Scientist: We start with a nanobody against a bacterial orphan protein.

The target is: MSKMKKWASALIAAALLSTGASANTQDYKLVTVAGYLNFYLLNLNACEDFHPSVRSAAYEAEKSLYPLLDKLYNKMGGVDGENQKMVAEIVMKRRNMLNSQIADGDFTIEHCQAIVKILSEDGLDKTLLSALN

The starting nanobody is: QVQLQESGGGLVQAGGSLRLSCTTSGFTSDINIYSWFRQAPGEEREFVGAIFDSSGSTYYADSVKGRFTISRDNAKNTFYLQMNSLKTEDTAVYYCAALTFNPRSLRPEHYWGQGTQVTVSS

Co-folded model of the target and the binder:
């Protein structure tokens, strides 16, 4: 994959700010948020590639992620270390699972419409995203 | 959905060892990350370590590196926290957790066990 969306592949280690949780706990929360946001980004990119009828709606939903990805980028420091490896593991696992879903014929227009509805109407998990505050 | 149950907590003297178990059930093929957290009285729940489903790679909080080891037994749908060289600071309720990125689900999910008490006496 090319450097698909310049910030999707580049994370920097967070400059640690006092949060009341240990640095390792805050880092793990940010890693899980990175996995969470990349889950939706990968699905939407595949929707744009494989389902022309939903391409425009998927792109609008993808744009709604950009402010959250910007916050994540600012919270995560450079792209090195164990945090980067953990994010890469999550993203690689999800990418492989998505490829299997596509190969099985289970990556449908209806799946894409449901993903778009989550991002445009229902909202993302606010408790998980609170790590970005 | 995924269900988790911890076991193996108890009282142990400083310098001792204890092994915690977490049995998983439900849609366990959806689990990407198996993890342990702990919560001491009056503190926020903190990360202890994790093992990744696909690679088997392990990650640990600095406070436990070299003393704690996470492993899995897929045949038993169980993962473990082996705790060695225990310190009084390790006293806490320990929780196992699972993070899913189900390919056919529309939402990633984070599942938690009920917790098991570990008390390290001096």
């Amino acid at each position: 994959m090319s450097k698909m969306k310049k910030w999707a592949s580049a994370l920097i280690a967070a400059a640690l700010l006092s949060t009341g949780a240990s640095a390792n706990t805050q880092d793990y929360k940010l890693v899980t948020v990175a996995g969470y946001l990349n889950f939706y980004l990968l699905n939407l990119n595949a929707c744009e590639d494989f389902h022309p009828s939903v391409r425009s709606a998927a792109y609008e939903a993808e744009k709604s992620l950009y402010p959250l990805l910007d916050k994540l980028y600012n919270k995560m420091g450079g792209v090195d270390g164990e945090n980067q490896k953990m994010v890469a593991e999550i993203v690689m696992k999800r990418r492989n699972m998505l490829n299997s879903q596509i190969a099985d014929g289970d990556f449908t227009i209806e799946h894409c419409q449901a993903i778009v509805k989550i991002l445009s109407e229902d909202g993302l998990d606010k408790t998980l995203l609170s790590a970005l505050n | 959905q995924v269900q988790l149950q911890e076991s193996g907590g108890g009282l142990v003297q400083a310098g001792g060892s204890l092994r915690l178990s977490c049995t998983t059930s439900g849609f366990t093929s959806d689990i990407n990350i198996y993890s342990w957290f702990r919560q001491a009285p009056g503190e926020e729940r903190e990360f202890v370590g994790a093992i990744f489903d696909s690679s088997g790679s392990t990650y640990y909080a600095d406070s436990v590196k070299g003393r704690f080891t996470i492993s899995r037994d897929n045949a038993k749908n169980t993962f473990y926290l082996q705790m060695n060289s225990l310190k009084t600071e390790d006293t806490a309720v320990y929780y196992c957790a699972a993070l899913t990125f189900n390919p056919r689900s529309l939402r990633p999910e984070h599942y938690w066990g009920q917790g098991t008490q570990v008390t390290v006496s001096s």

How does it sit?

Colleague: Numbering each chain sequentially, framework residues F37 and F47 lie against target Y28. CDR1 and CDR2 meet the helix bearing target E89, I90 and K93, while CDR3 covers target Y36, F39 and Y40. All structures and binding changes here are computed predictions, not observations.

Scientist: What does N102D+R107Y do in the first round?

Colleague: Binder N102 grazes target F39, R94 and M97; R107 touches target I118 and hydrogen-bonds to the G123 backbone. Computed binding is essentially unchanged, so we keep the starting design. Y107 retains only I118, while D102 gains a backbone hydrogen bond to R94. Gains and losses may cancel.

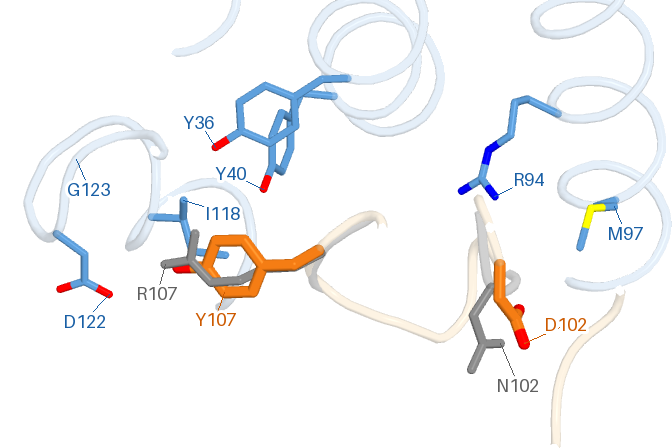
N102D+R107Y, with old side chains gray, new ones orange, and target residues including R94, I118 and G123 blue. Only one of the repeated predictions is pictured each time, with dashes for its possible hydrogen bonds; the discussion ignores those that don't recur across predictions.

Scientist: And D53S, where the aspartate forms a salt bridge with target K93?

Colleague: It is predicted to bind worse. Serine still hydrogen-bonds to K93, but binder S57 loses its bond to target E89. A neutral hydroxyl probably cannot replace the charge attraction.

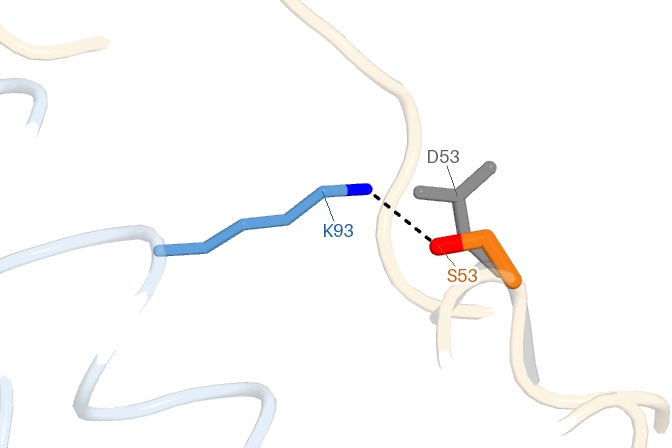
D53S beside target K93.

Scientist: Binder N32 rests against that same lysine. What about N32R?

Colleague: Computed binding drops sharply, and no reliable pose emerges. Repulsion between arginine and target K93 is a plausible cause.

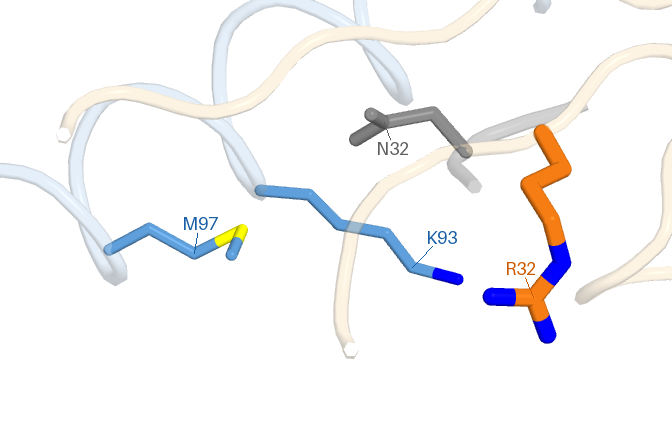
N32R near target K93 and M97.

Scientist: How does S35W+P108V fare?

Colleague: Binder S35 skims target Y28, and P108 nestles against target Y36, F39 and Y40. The pair is expected to hurt badly. Without a dependable pose, I can only suggest that tryptophan crowds the interface or that losing proline loosens CDR3.

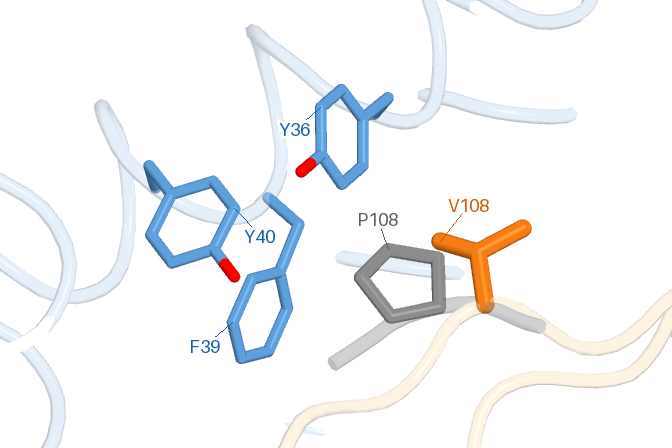
P108V with target Y36, F39 and Y40.

Scientist: What about N32K+L99R, at the contacts with target K93 and T32?

Colleague: It is predicted to bind far worse, with no trustworthy placement. Lysine may repeat arginine's charge problem at binder position 32, though L99R also puts charge into a packing contact.

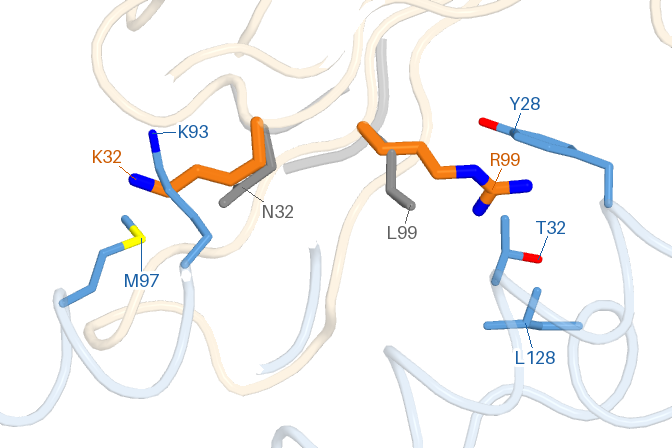
N32K+L99R overlaid on the earlier pose, near target K93 and T32.

Scientist: And Y59W+N102F?

Colleague: Binder Y59 lies along target E82, K85 and M86, while N102 only brushes the target. Computed binding falls steeply, and the pose is uncertain. Either larger side chain might be hard to accommodate.

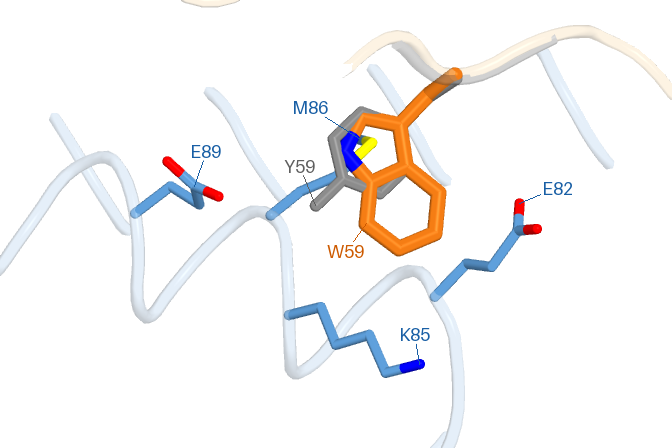
Y59W overlaid on the earlier pose, beside target E82, K85 and M86.

Scientist: What happens with D53W+F101W?

Colleague: Binder D53 pairs with target K93, and F101 touches target G35, F39 and I90. This is expected to hurt. W53 finds no stable partner, W101 meets target G35, Y36 and R94, and binder P108 leaves target F39 and Y40. The lost K93 salt bridge likely contributes.

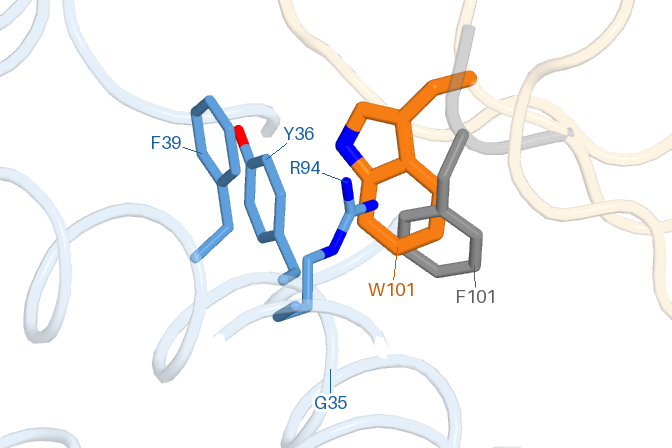
F101W among target G35, Y36, F39 and R94.

Scientist: Suppose the pair is L99K+F101W, replacing that phenylalanine and the leucine against target T32.

Colleague: That is predicted to bind much worse, and no convincing pose appears. Burying lysine's charge could be costly, but the substitutions aren't separated.

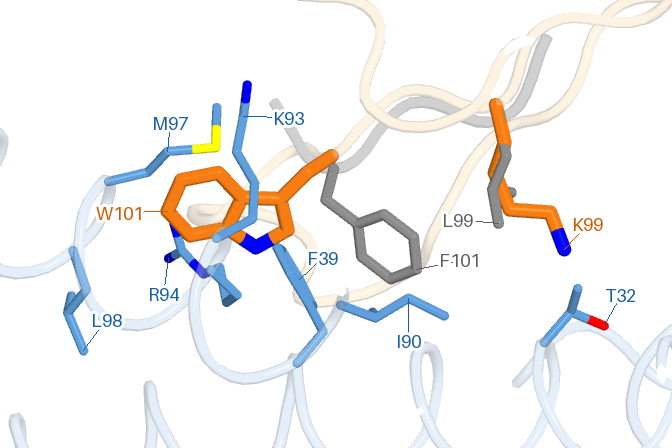
L99K+F101W overlaid on the earlier pose, near target T32, F39 and I90.

Scientist: And D53W+L99G, changing the partners of target K93 and T32?

Colleague: Computed binding goes down a long way. The new contacts are uncertain, but removing both a salt bridge and leucine's packing surface may leave too little grip.

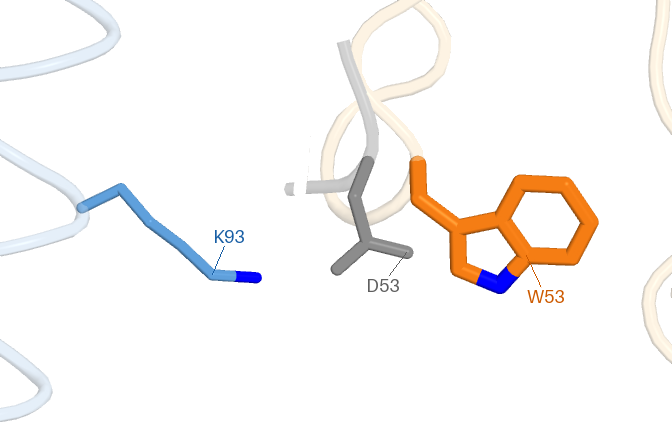
D53W overlaid on the earlier pose, beside target K93.

Scientist: What does S54V do?

Colleague: Binder S54 hardly reaches target E89 and K93. The substitution is expected to help, making this the best design so far. Valine packs against K93, probably suiting the hydrocarbon part of lysine while binder D53 pairs with its charge. Elsewhere, binder H110 gains contact with target Y28.

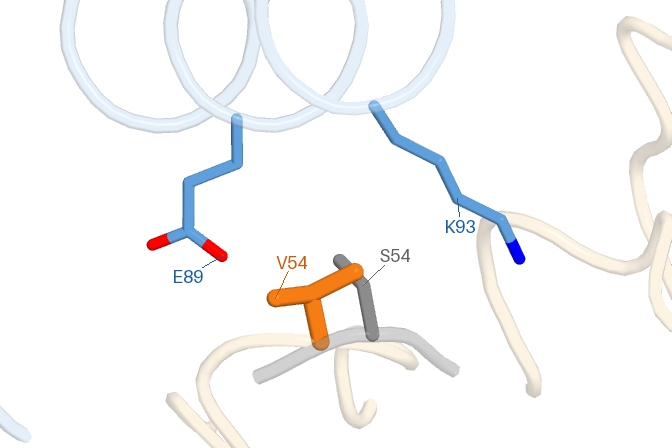
S54V beside target E89 and K93.

Scientist: With V54 carried forward, what about D53G+S55T?

Colleague: Binder D53 holds target K93, and S55 hydrogen-bonds to target E89. The variant is predicted to bind far worse. The pose shifts; T55 still bonds to E89, but G53 makes no lasting contact. That again suggests the aspartate matters.

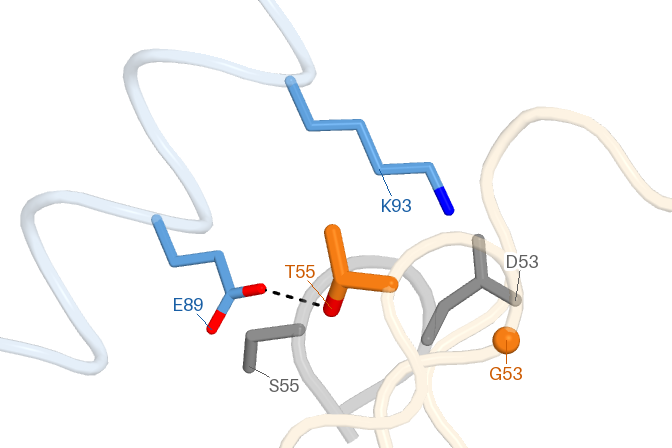
D53G+S55T with target E89 and K93.

Scientist: How about F101W+N102D?

Colleague: Binder F101 now contacts target G35, Y36, F39 and I90, while N102 grazes target F39 and M97. Computed binding goes down. W101 trades F39 for target R94, D102 has no steady partner, and binder H110 loses target Y28. Those losses may outweigh the gains.

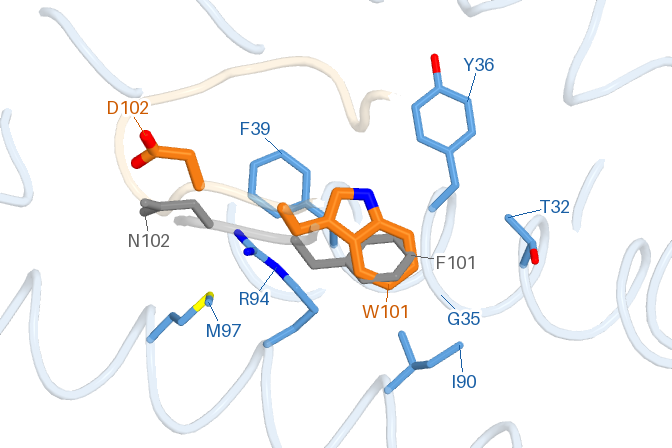
F101W+N102D near target Y36, F39, I90 and R94.

Scientist: And R104F+L106P, further along CDR3?

Colleague: Binder R104 forms salt bridges with target D104 and D106. Binder L106 lies against target A114, I115 and I118, its backbone bonding to target Y40. The pair is expected to hurt greatly. The salt bridges, the Y40 bond and the I118 contact disappear, plausibly because phenylalanine lacks charge and proline constrains the backbone and has no amide hydrogen.

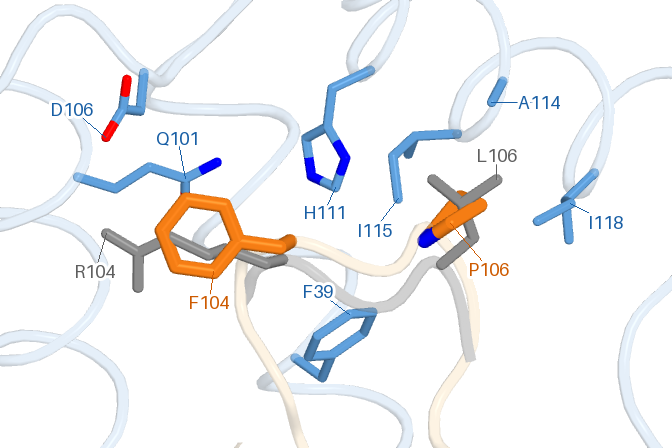
R104F+L106P with target D106, A114, I115 and I118.

Scientist: What comes of D53P+Y59N?

Colleague: Binder D53 bridges to target K93, and Y59 currently touches target A21, E82 and M86. Computed binding plunges. P53 scarcely reaches K93, while N59 keeps M86 and hydrogen-bonds to target N83. That bond apparently cannot repay the lost charge and aromatic surface.

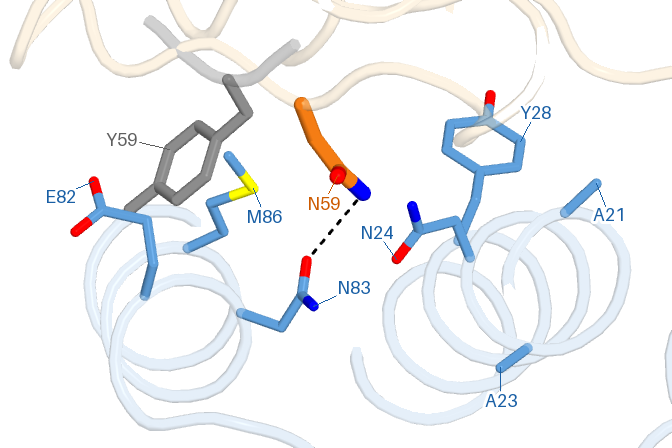
Y59N near target A21, E82, N83 and M86.

Scientist: What about N32Y+T100G?

Colleague: Binder N32 leans on target K93, and T100 has no consistent contact. This is predicted to bind better and becomes the best design so far. In a shifted pose, Y32 spreads across target I90, K93 and R94, hydrogen-bonding to R94, while G100's backbone bonds to target Y36. The ring's surface, glycine's flexibility or both could be responsible.

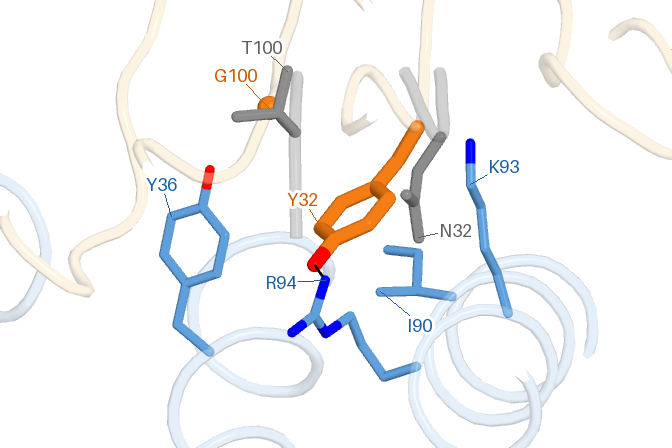
N32Y+T100G with target Y36, I90, K93 and R94.

Scientist: Building on that, what does Y32D+L99R do?

Colleague: Binder Y32 has those contacts, and L99 rests on target T32 and Y36. Computed binding goes down. The nanobody adopts a different pose, with D32 pairing with target R95 and R99 with target D49. New salt bridges evidently need not compensate for leaving the earlier arrangement.

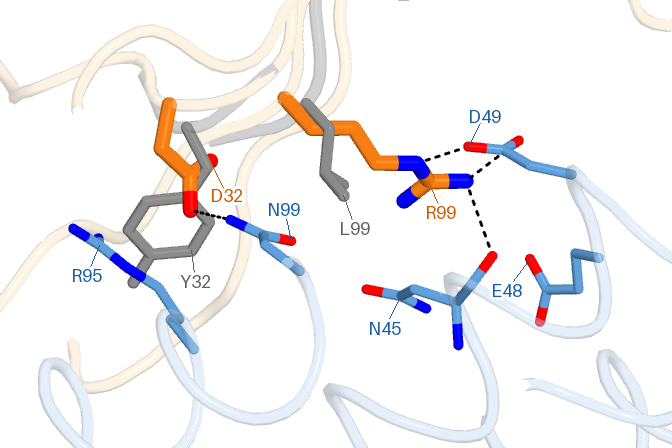
Y32D+L99R in the new pose, near target N45, D49, R95 and N99.

Scientist: And Y59A+H110Y?

Colleague: Binder Y59 covers target E82, K85 and M86, and H110 touches target T32. It is predicted to bind much worse. A59 reaches only target A23, Y110 hydrogen-bonds to target Y28, and binder F47 loses its backbone bond to target T25. Removing Y59's ring may unsettle that side.

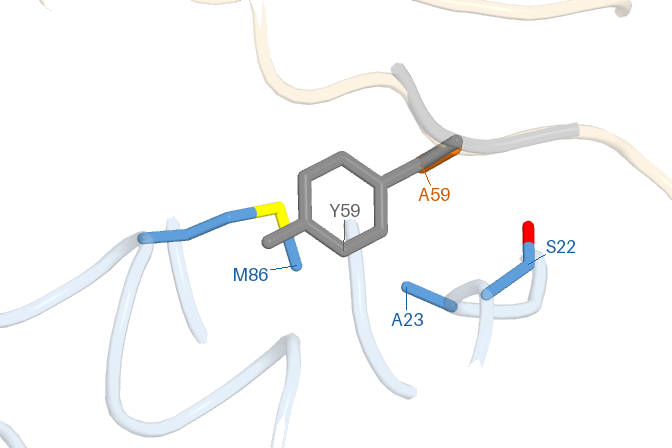
Y59A near target S22, A23 and M86.

Scientist: What about Y32D+F101W?

Colleague: Binder Y32 lies across target I90, K93 and R94, and F101 touches target F39 and R94. Computed binding goes up substantially, and both substitutions stay. D32 forms salt bridges with K93 and R94 and hydrogen-bonds to target Y36. W101 packs against target Y36, F39, Y40 and R94. Complementary charge and broader aromatic packing probably contribute, but each substitution also appears in losing combinations, so neither earns the credit alone.

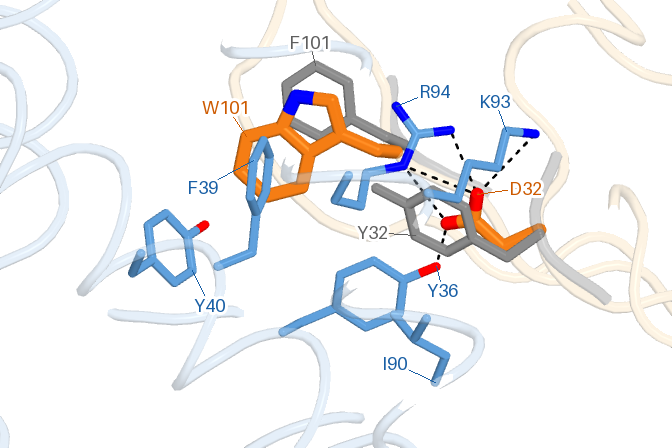
Y32D+F101W among target Y36, F39, Y40, K93 and R94.

Scientist: Which design is best overall?

Colleague: That one, carrying N32D+S54V+T100G+F101W. It is predicted to bind far better than the start, with a confidently modelled interface.

Its sequence is: QVQLQESGGGLVQAGGSLRLSCTTSGFTSDIDIYSWFRQAPGEEREFVGAIFDVSGSTYYADSVKGRFTISRDNAKNTFYLQMNSLKTEDTAVYYCAALGWNPRSLRPEHYWGQGTQVTVSS

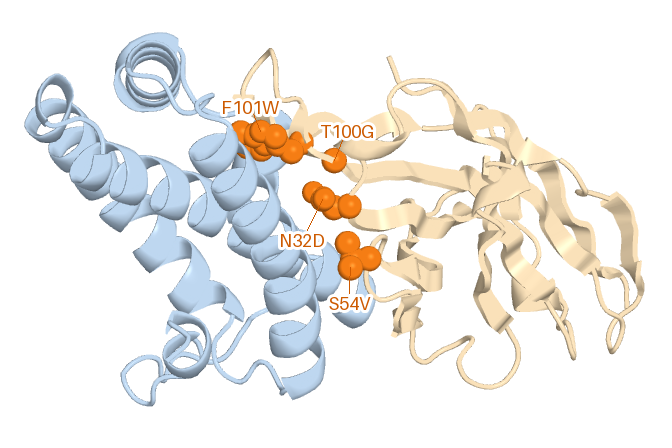
The final complex, with the target pale blue, the binder pale orange and side chains that differ from the start as orange spheres.

Scientist: So what does this target want from a binder?

Colleague: The predictions favor aspartates at binder positions 32 and 53, facing the positive patch of target K93 and R94, with valine at 54 packing alongside. Positions 53 and 54 have the cleaner evidence, from single substitutions. Against target Y36, F39 and Y40, they favor a broad aromatic at 101, though tryptophan comes out ahead only alongside D32 and G100.

They also favor keeping the binder's hydrophobic L99, L106 and P108, its aromatic Y59 and possibly R104, all judged from paired substitutions. Framework F37 and F47 cover target Y28 but remain untested. The things to avoid are positive charge at binder positions 32 or 99, loss of D53, and stripping away the packing side chains at 59 and 99.